# Substitutions in a nanobody modelled against an N-acetyltransferase domain-containing protein

The starting design is a 126-residue nanobody (VHH) that sits with all three complementarity-determining regions (CDRs) against its target, an N-acetyltransferase domain-containing protein. Every complex described here is a computed model, so all outcomes are predictions rather than measurements.

Target sequence: MKIAESERVFIRRFLQQDAQGLLNYLSAPYPACFFDEKLADLEAAVQEARKRSIDATQFALCLQQTGDLIGHLFACDDEEPDARTRNVGWYLNPAYQGHGYAQEAATCLFNYLFREKNVRRIYAYVADDNAGSQRLCQRLGMRLEGCFKEHVSFTDHNGIAIYENTQVYAILQKEWRIS

Starting design: EVQLVESGGGLVQAGDSLRLSCTASGRLFSGSLMAWFRQAPGKEREFVSVINFYEGPSDYADSVRGRFSISADSAKNTVYLQMNSLKPEDTAVYYCAVARSGGGYGNGLLNYVDHWGQGTQVTVSS

The two are predicted to dock like this:
Amino acid sequence: MKIAESERVFIRRFLQQDAQGLLNYLSAPYPACFFDEKLADLEAAVQEARKRSIDATQFALCLQQTGDLIGHLFACDDEEPDARTRNVGWYLNPAYQGHGYAQEAATCLFNYLFREKNVRRIYAYVADDNAGSQRLCQRLGMRLEGCFKEHVSFTDHNGIAIYENTQVYAILQKEWRIS
Amino acid sequence: EVQLVESGGGLVQAGDSLRLSCTASGRLFSGSLMAWFRQAPGKEREFVSVINFYEGPSDYADSVRGRFSISADSAKNTVYLQMNSLKPEDTAVYYCAVARSGGGYGNGLLNYVDHWGQGTQVTVSS
């Protein structure tokens, strides 16, 4: 069942049958902030699809024309004292970049959150090296509210820690404009 | 602080039905999972069923699939476990739990439980 949709994409809950679709774009994820989402094989993808199938914070991003899974979004409040605030994020299969799909998807999600779920504030963490997501936040009308220096760390293939800065973008329900 | 109170346990005969309830007090996050686990005497606690409390997707252990049904009523802050076609091997203490999504699956969800209820006894006689 579609949760929200635009002309070319829709978002829905994940299904256990999404295992191959997840593997297709998470076998070698990029940039570094997504390395922890890597799926090594189909067996890992089956486990992940099953976990996501009951996870209402995760949204499958699909093409209207084919139904193909081309990415995902999330919206969660696990660390929020305010029940009407959501941390959001998105990941688009690199093969589908450059067509405006991420913007359509995020717009659908923001409409759903602000208008149907009565969310008051949405914010996103965006890595310094993720220029695409930085531009997307700007196009969504989000405000840059801060930068956390060396906020997250990753281990490279040599076991060496890599530290990354995190930008924080936000927008309020009262600032959100449809279409 | 979330508190969980189970009710509805009892003694029934094989083939009977029973409905358990679990009422939560306090705030549940939008992605909260509510689950039922059970523990028979001398056995490890095992996964029975899970539901995303607000959105409704659910899953079951294979041993109960098709016989048990989990549901949620967010207006009453309550989750239910409808247990049909009960068997003697279903005899256990049933525990309600609140867990974070994304961390585990089935028995693996045990490592991500934030809150447990005190349990309610279900006894199925032959």

Numbering is sequential along each chain and follows no antibody scheme. In CDR1, Arg27, Phe29 and Ser30 meet the target loop around Asp77. Binder Leu33, Val50, Asn52 and Pro57 gather around target Ile54. In CDR2, Glu55 forms salt bridges with target Arg13 and Lys117, and Asp59 forms one with target Arg50, which also lies near the binder's like-charged Arg65. In CDR3, Ser101, Gly102 and Tyr105 hydrogen-bond to target Asp55, Lys51 and Arg50, respectively.

Each mutant is made from and compared with the reference, the best design up to that point.

## S101M

S101M, in CDR3, is predicted to be deleterious. The serine lies against target Asp55 and hydrogen-bonds to it, whereas the mutant cannot be placed reliably on the target. Methionine is longer and has no hydroxyl, so it probably suits this acidic neighbour less well.

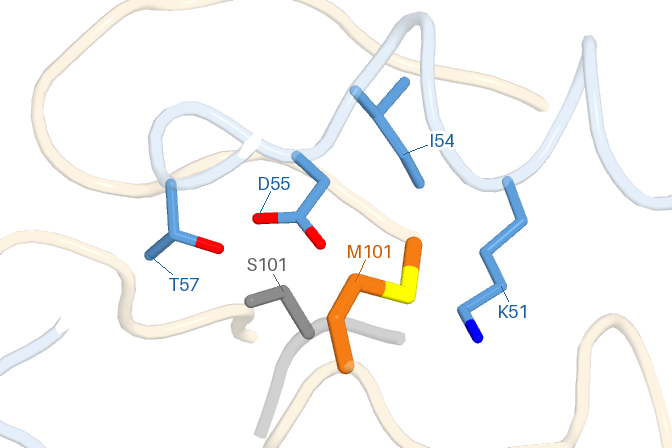
S101M, with the old side chain in gray, the new one in orange, and target Lys51, Ile54, Asp55 and Thr57 in blue. Throughout, dashed lines are the polar contacts of just the one model drawn; the discussion ignores those that don't recur across predictions.

## N52L and D59R

Together, the CDR2 substitutions N52L and D59R are predicted to be strongly deleterious. Leucine cannot reproduce the side-chain hydrogen bonding of Asn52, which engages the backbone of target Ile54, and arginine reverses the charge facing target Arg50. The mutant has no dependable binding mode, and the pair does not reveal each substitution's share.

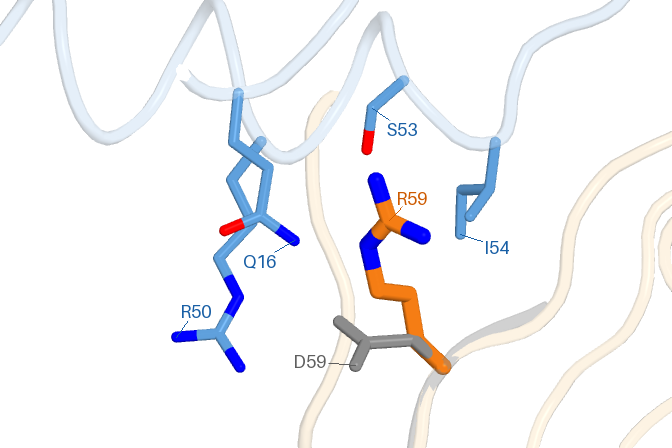
D59R, with the mutant laid onto the earlier design's pose, beside target Gln16, Arg50, Ser53 and Ile54.

## N52F and S101K

Combining N52F with S101K is predicted to be deleterious. Two compact hydrogen-bonding residues, directed at the target's Ile54 backbone and Asp55, give way to larger ones, and the nanobody's placement becomes uncertain. Lysine could in principle pair with Asp55, but any such attraction fails to rescue this combination.

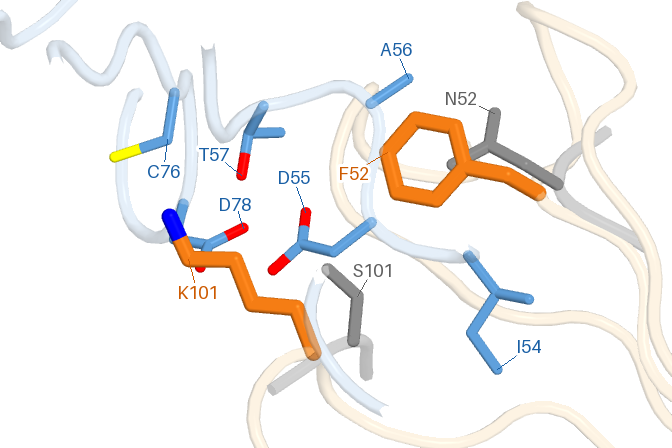
N52F and S101K, with target residues including Ile54, Asp55, Thr57 and Asp78.

## N52W

On its own, N52W is predicted to be strongly deleterious. The reference's hydrogen bond to the backbone of target Ile54 gives way to a complex too uncertain to interpret. All the mutants with a bulky hydrophobic residue here fare poorly, suggesting that the site needs a small polar group.

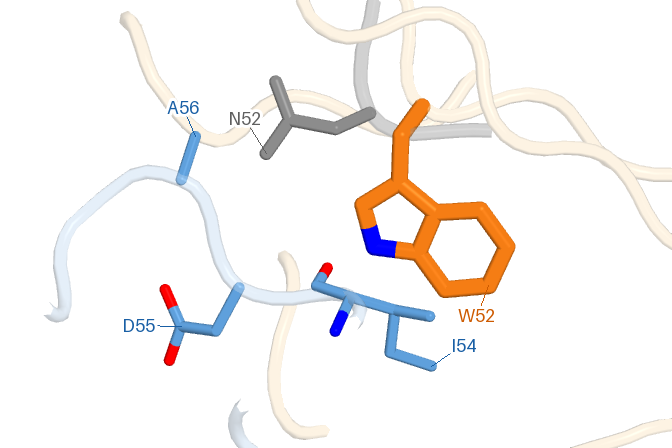
N52W beside target Ile54, Asp55 and Ala56.

## P57M

P57M, in CDR2, is predicted to be strongly beneficial. Proline contacts only target Ile54, while methionine also reaches Ala56 and Arg13, although binder Glu55 gives up its own packing against Arg13. The flexible, nonpolar side chain probably covers this patch more fully. This mutant becomes the reference.

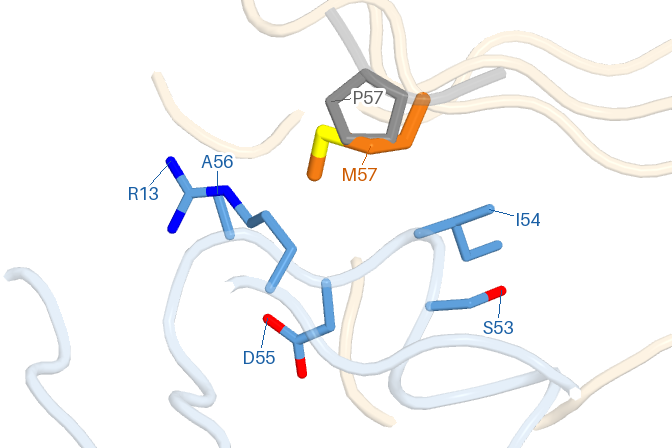
P57M with target Arg13 and the stretch from Ser53 to Ala56.

## S101N

The substitution S101N is predicted to be deleterious. In the current reference, serine rests against target Asp55, and asparagine does likewise. The contacts do not explain the difference, although a preference for a small residue would fit the methionine and lysine mutants too.

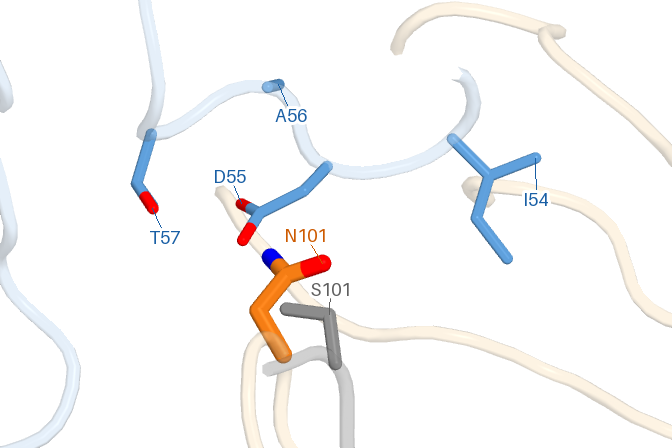
S101N beside target Ile54, Asp55, Ala56 and Thr57.

## L33V

Shortening a CDR1 side chain through L33V is predicted to be deleterious. Leucine sits against target Ile54, which valine only grazes. Both are hydrophobic, so the loss probably reflects insufficient reach.

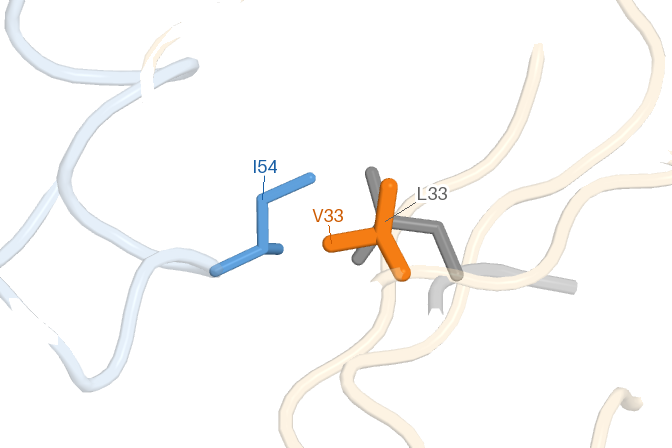
L33V and target Ile54.

## D59R

Taken alone, D59R is predicted to be strongly deleterious. In the reference, Asp59 hydrogen-bonds to target Gln16 and forms a salt bridge with target Arg50, both in helices. The mutant finds no well-defined orientation. Repulsion is a likely cause, since Arg50 already has binder Arg65 nearby and would now face another positive charge.

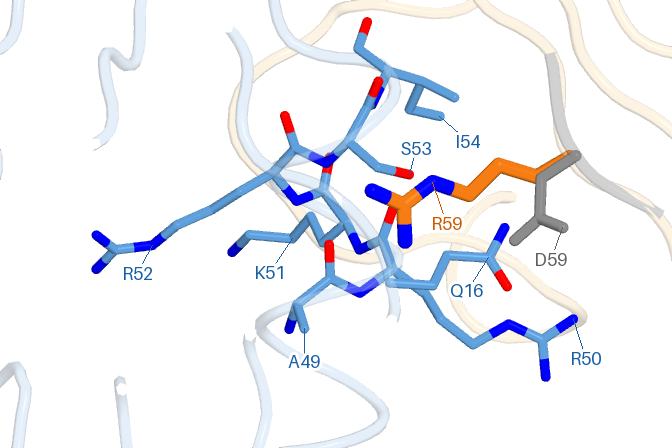
D59R, with the mutant laid onto the earlier design's pose, near target Gln16 and Ala49 through Ile54.

## E55L

For E55L, in CDR2, the predicted effect is neutral. Leucine trades the salt bridge with target Arg13 for packing against that residue and keeps contact with target Ala56. Elsewhere, binder Leu33, Met57 and Gly102 lose their respective interactions with target Ile54, Ala56 and Lys51. The new nonpolar contact may offset these losses. The reference keeps Glu55.

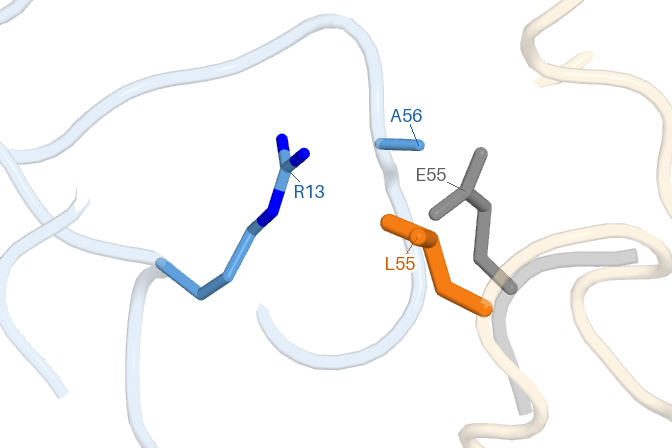
E55L with target Arg13 and Ala56.

## F29R and S30W

The CDR1 pair F29R and S30W is predicted to be beneficial. Phe29 only brushes target Glu79 in the reference, whereas Arg29 lies against it and hydrogen-bonds to the backbone of target Asp77 and Glu80. Ser30 hydrogen-bonds to Asp77; Trp30 holds that residue through its backbone while its ring meets target Ala56, Thr57 and Arg86.

Arginine plausibly suits this acidic loop, and tryptophan offers a broad packing surface, but neither can be credited separately. Both are carried forward.

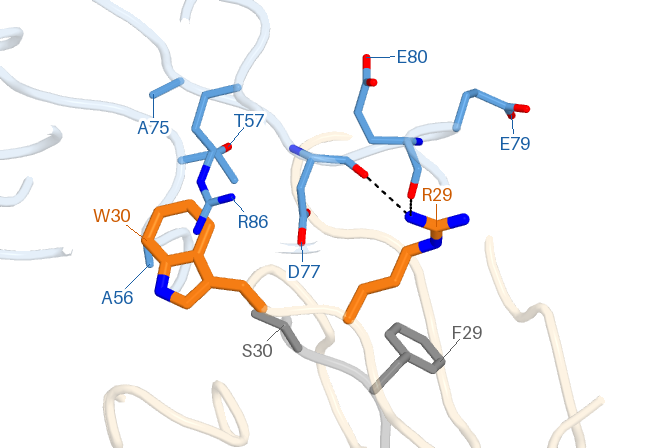
F29R and S30W, with target residues including Ala56, Thr57, Asp77, Glu79, Glu80 and Arg86.

## E55Q

E55Q is predicted to be strongly deleterious. In this reference, Glu55 forms salt bridges with target Arg13 and Lys117. Glutamine manages only a hydrogen bond to Arg13 and the existing contact with target Ala56, and binder Ser101 loses its packing against target Asp55.

Charge alone is an incomplete explanation, because leucine is tolerated in the previous reference. Glutamine may forfeit the charge without supplying leucine's nonpolar packing, or the changed background may matter.

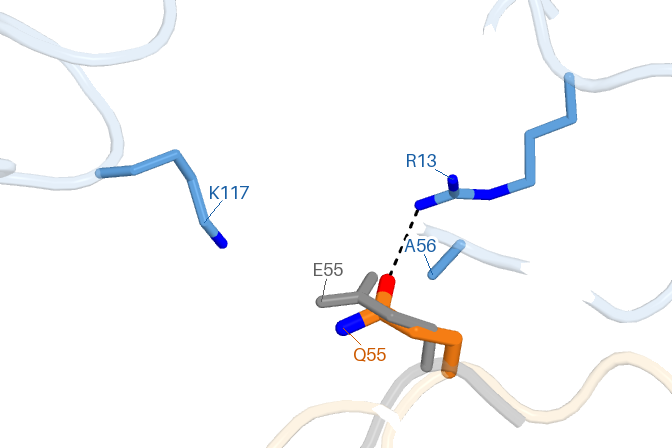
E55Q with target Arg13, Ala56 and Lys117.

## M57P

Restoring proline through M57P is predicted to be deleterious. Here methionine contacts target Ile54 and Ala56, while proline contacts Ile54 and Arg13, and binder Glu55 regains packing against Arg13. Proline misses Ala56 in both backgrounds, which suggests that reaching it is part of methionine's advantage.

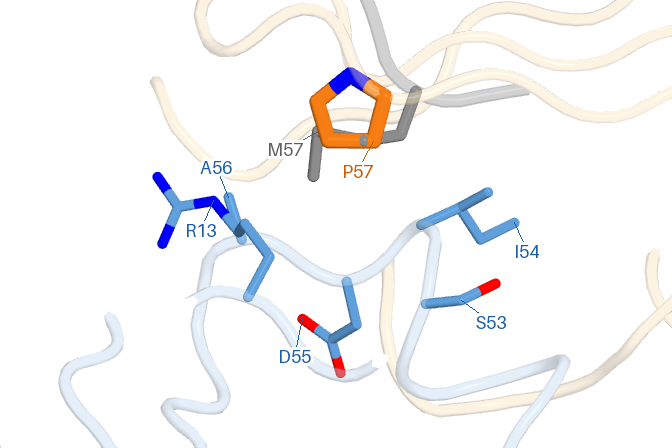
M57P with target Arg13 and the stretch from Ser53 to Ala56.

## R27W

In CDR1, R27W is predicted to be neutral. Although Arg27 engages the target in the starting model, it has no persistent contact in this reference, and neither does tryptophan. That probably explains the tolerance for such different chemistry. Arg27 is retained.

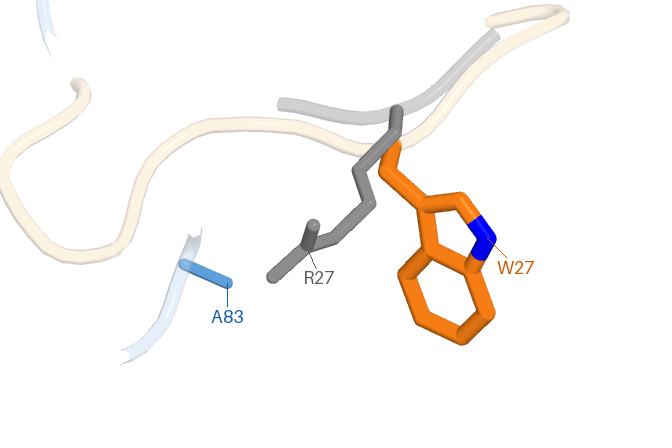
R27W and target Ala83.

## G31S

Adding a side chain to CDR1 through G31S is predicted to be beneficial. Serine preserves glycine's backbone hydrogen bond to target Asp77 and adds one from its hydroxyl. A small donor seems well suited to reinforcing the hold on this aspartate, and the mutant becomes the reference.

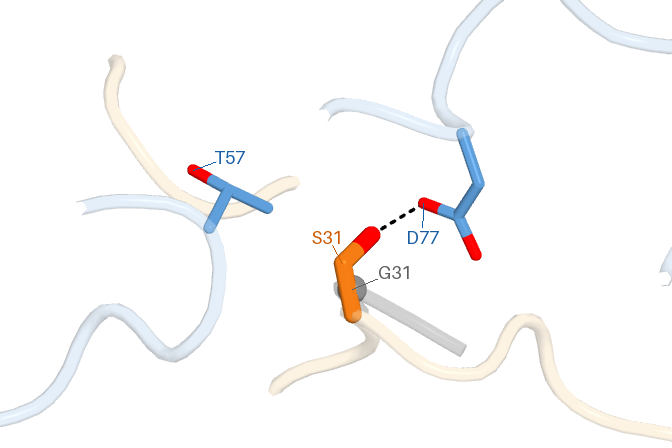
G31S with target Thr57 and Asp77.

## S58D and R100E

S58D in CDR2 and R100E in CDR3 are jointly predicted to be deleterious. Before and after, position 58 only skims target Ile54 and position 100 makes no lasting target contact. However, binder Ser101 and Gly102 lose their hydrogen bonds to target Asp55 and Lys51. An indirect disturbance of CDR3 is possible, though it cannot be assigned to either substitution.

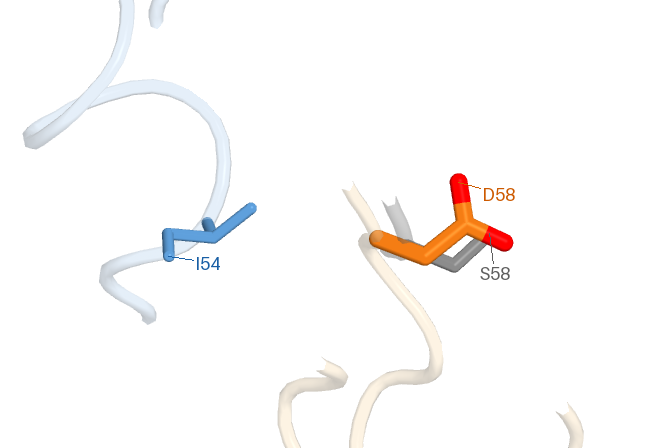
S58D and target Ile54.

## R29S and W30S

The combination of R29S and W30S is predicted to be strongly deleterious. Arg29 hydrogen-bonds to the backbone of target Asp77, Asp78 and Glu80, whereas Ser29 makes only marginal contact with Glu79. Ser30 still hydrogen-bonds to Asp77 but lacks tryptophan's packing against target Ala56, Thr57, Asp77 and Arg86. Binder Ser31 also loses its side-chain bond to Asp77, suggesting that its larger neighbours help position it. A new salt bridge from binder Asp62 to target Arg50 does not compensate.

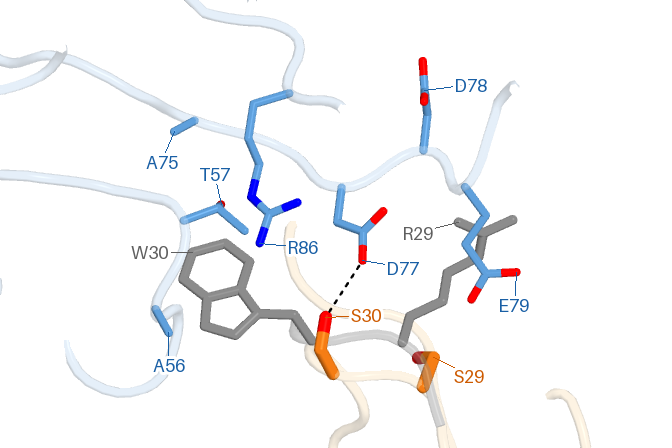
R29S and W30S, with target residues including Ala56, Thr57, Asp77, Asp78, Glu79 and Arg86.

## The final design and what the target favors

The best design carries F29R, S30W, G31S and P57M. It is predicted to be far better than the starting design, and its interface is modelled with confidence.

Final design: EVQLVESGGGLVQAGDSLRLSCTASGRLRWSSLMAWFRQAPGKEREFVSVINFYEGMSDYADSVRGRFSISADSAKNTVYLQMNSLKPEDTAVYYCAVARSGGGYGNGLLNYVDHWGQGTQVTVSS

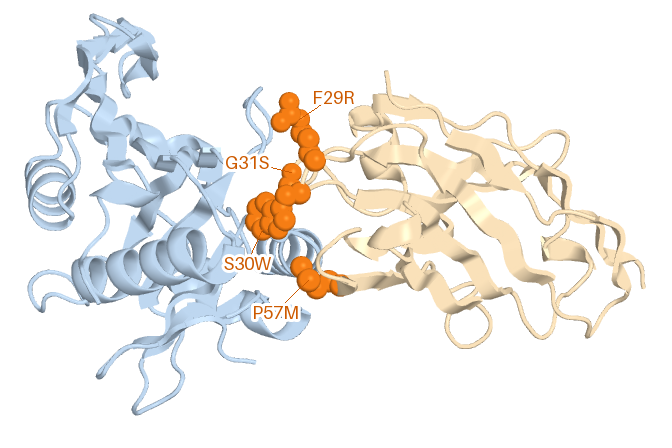
The whole final complex, with the target in pale blue, the binder in pale orange and side chains that differ from the start as orange spheres.

Along the target's acidic Asp77 loop, the predictions favor a CDR1 that combines hydrogen-bond donors with aromatic bulk: Arg29 and Trp30 as a pair, supported by Ser31. Around target Ile54 and Ala56, they favor nonpolar side chains with enough reach, namely binder Leu33 and Met57, alongside the untested Val50. Binder Asp59 supplies the negative charge facing target Arg50, and Glu55 suits target Arg13 and Lys117, although leucine is tolerated there in one background.

The predictions also favor keeping binder Asn52 and Ser101 small and polar. They weigh against enlarging either, shortening Leu33, restoring Pro57, placing glutamine at 55 or arginine at 59, making 58 and 100 acidic together, and reducing both 29 and 30 to serine.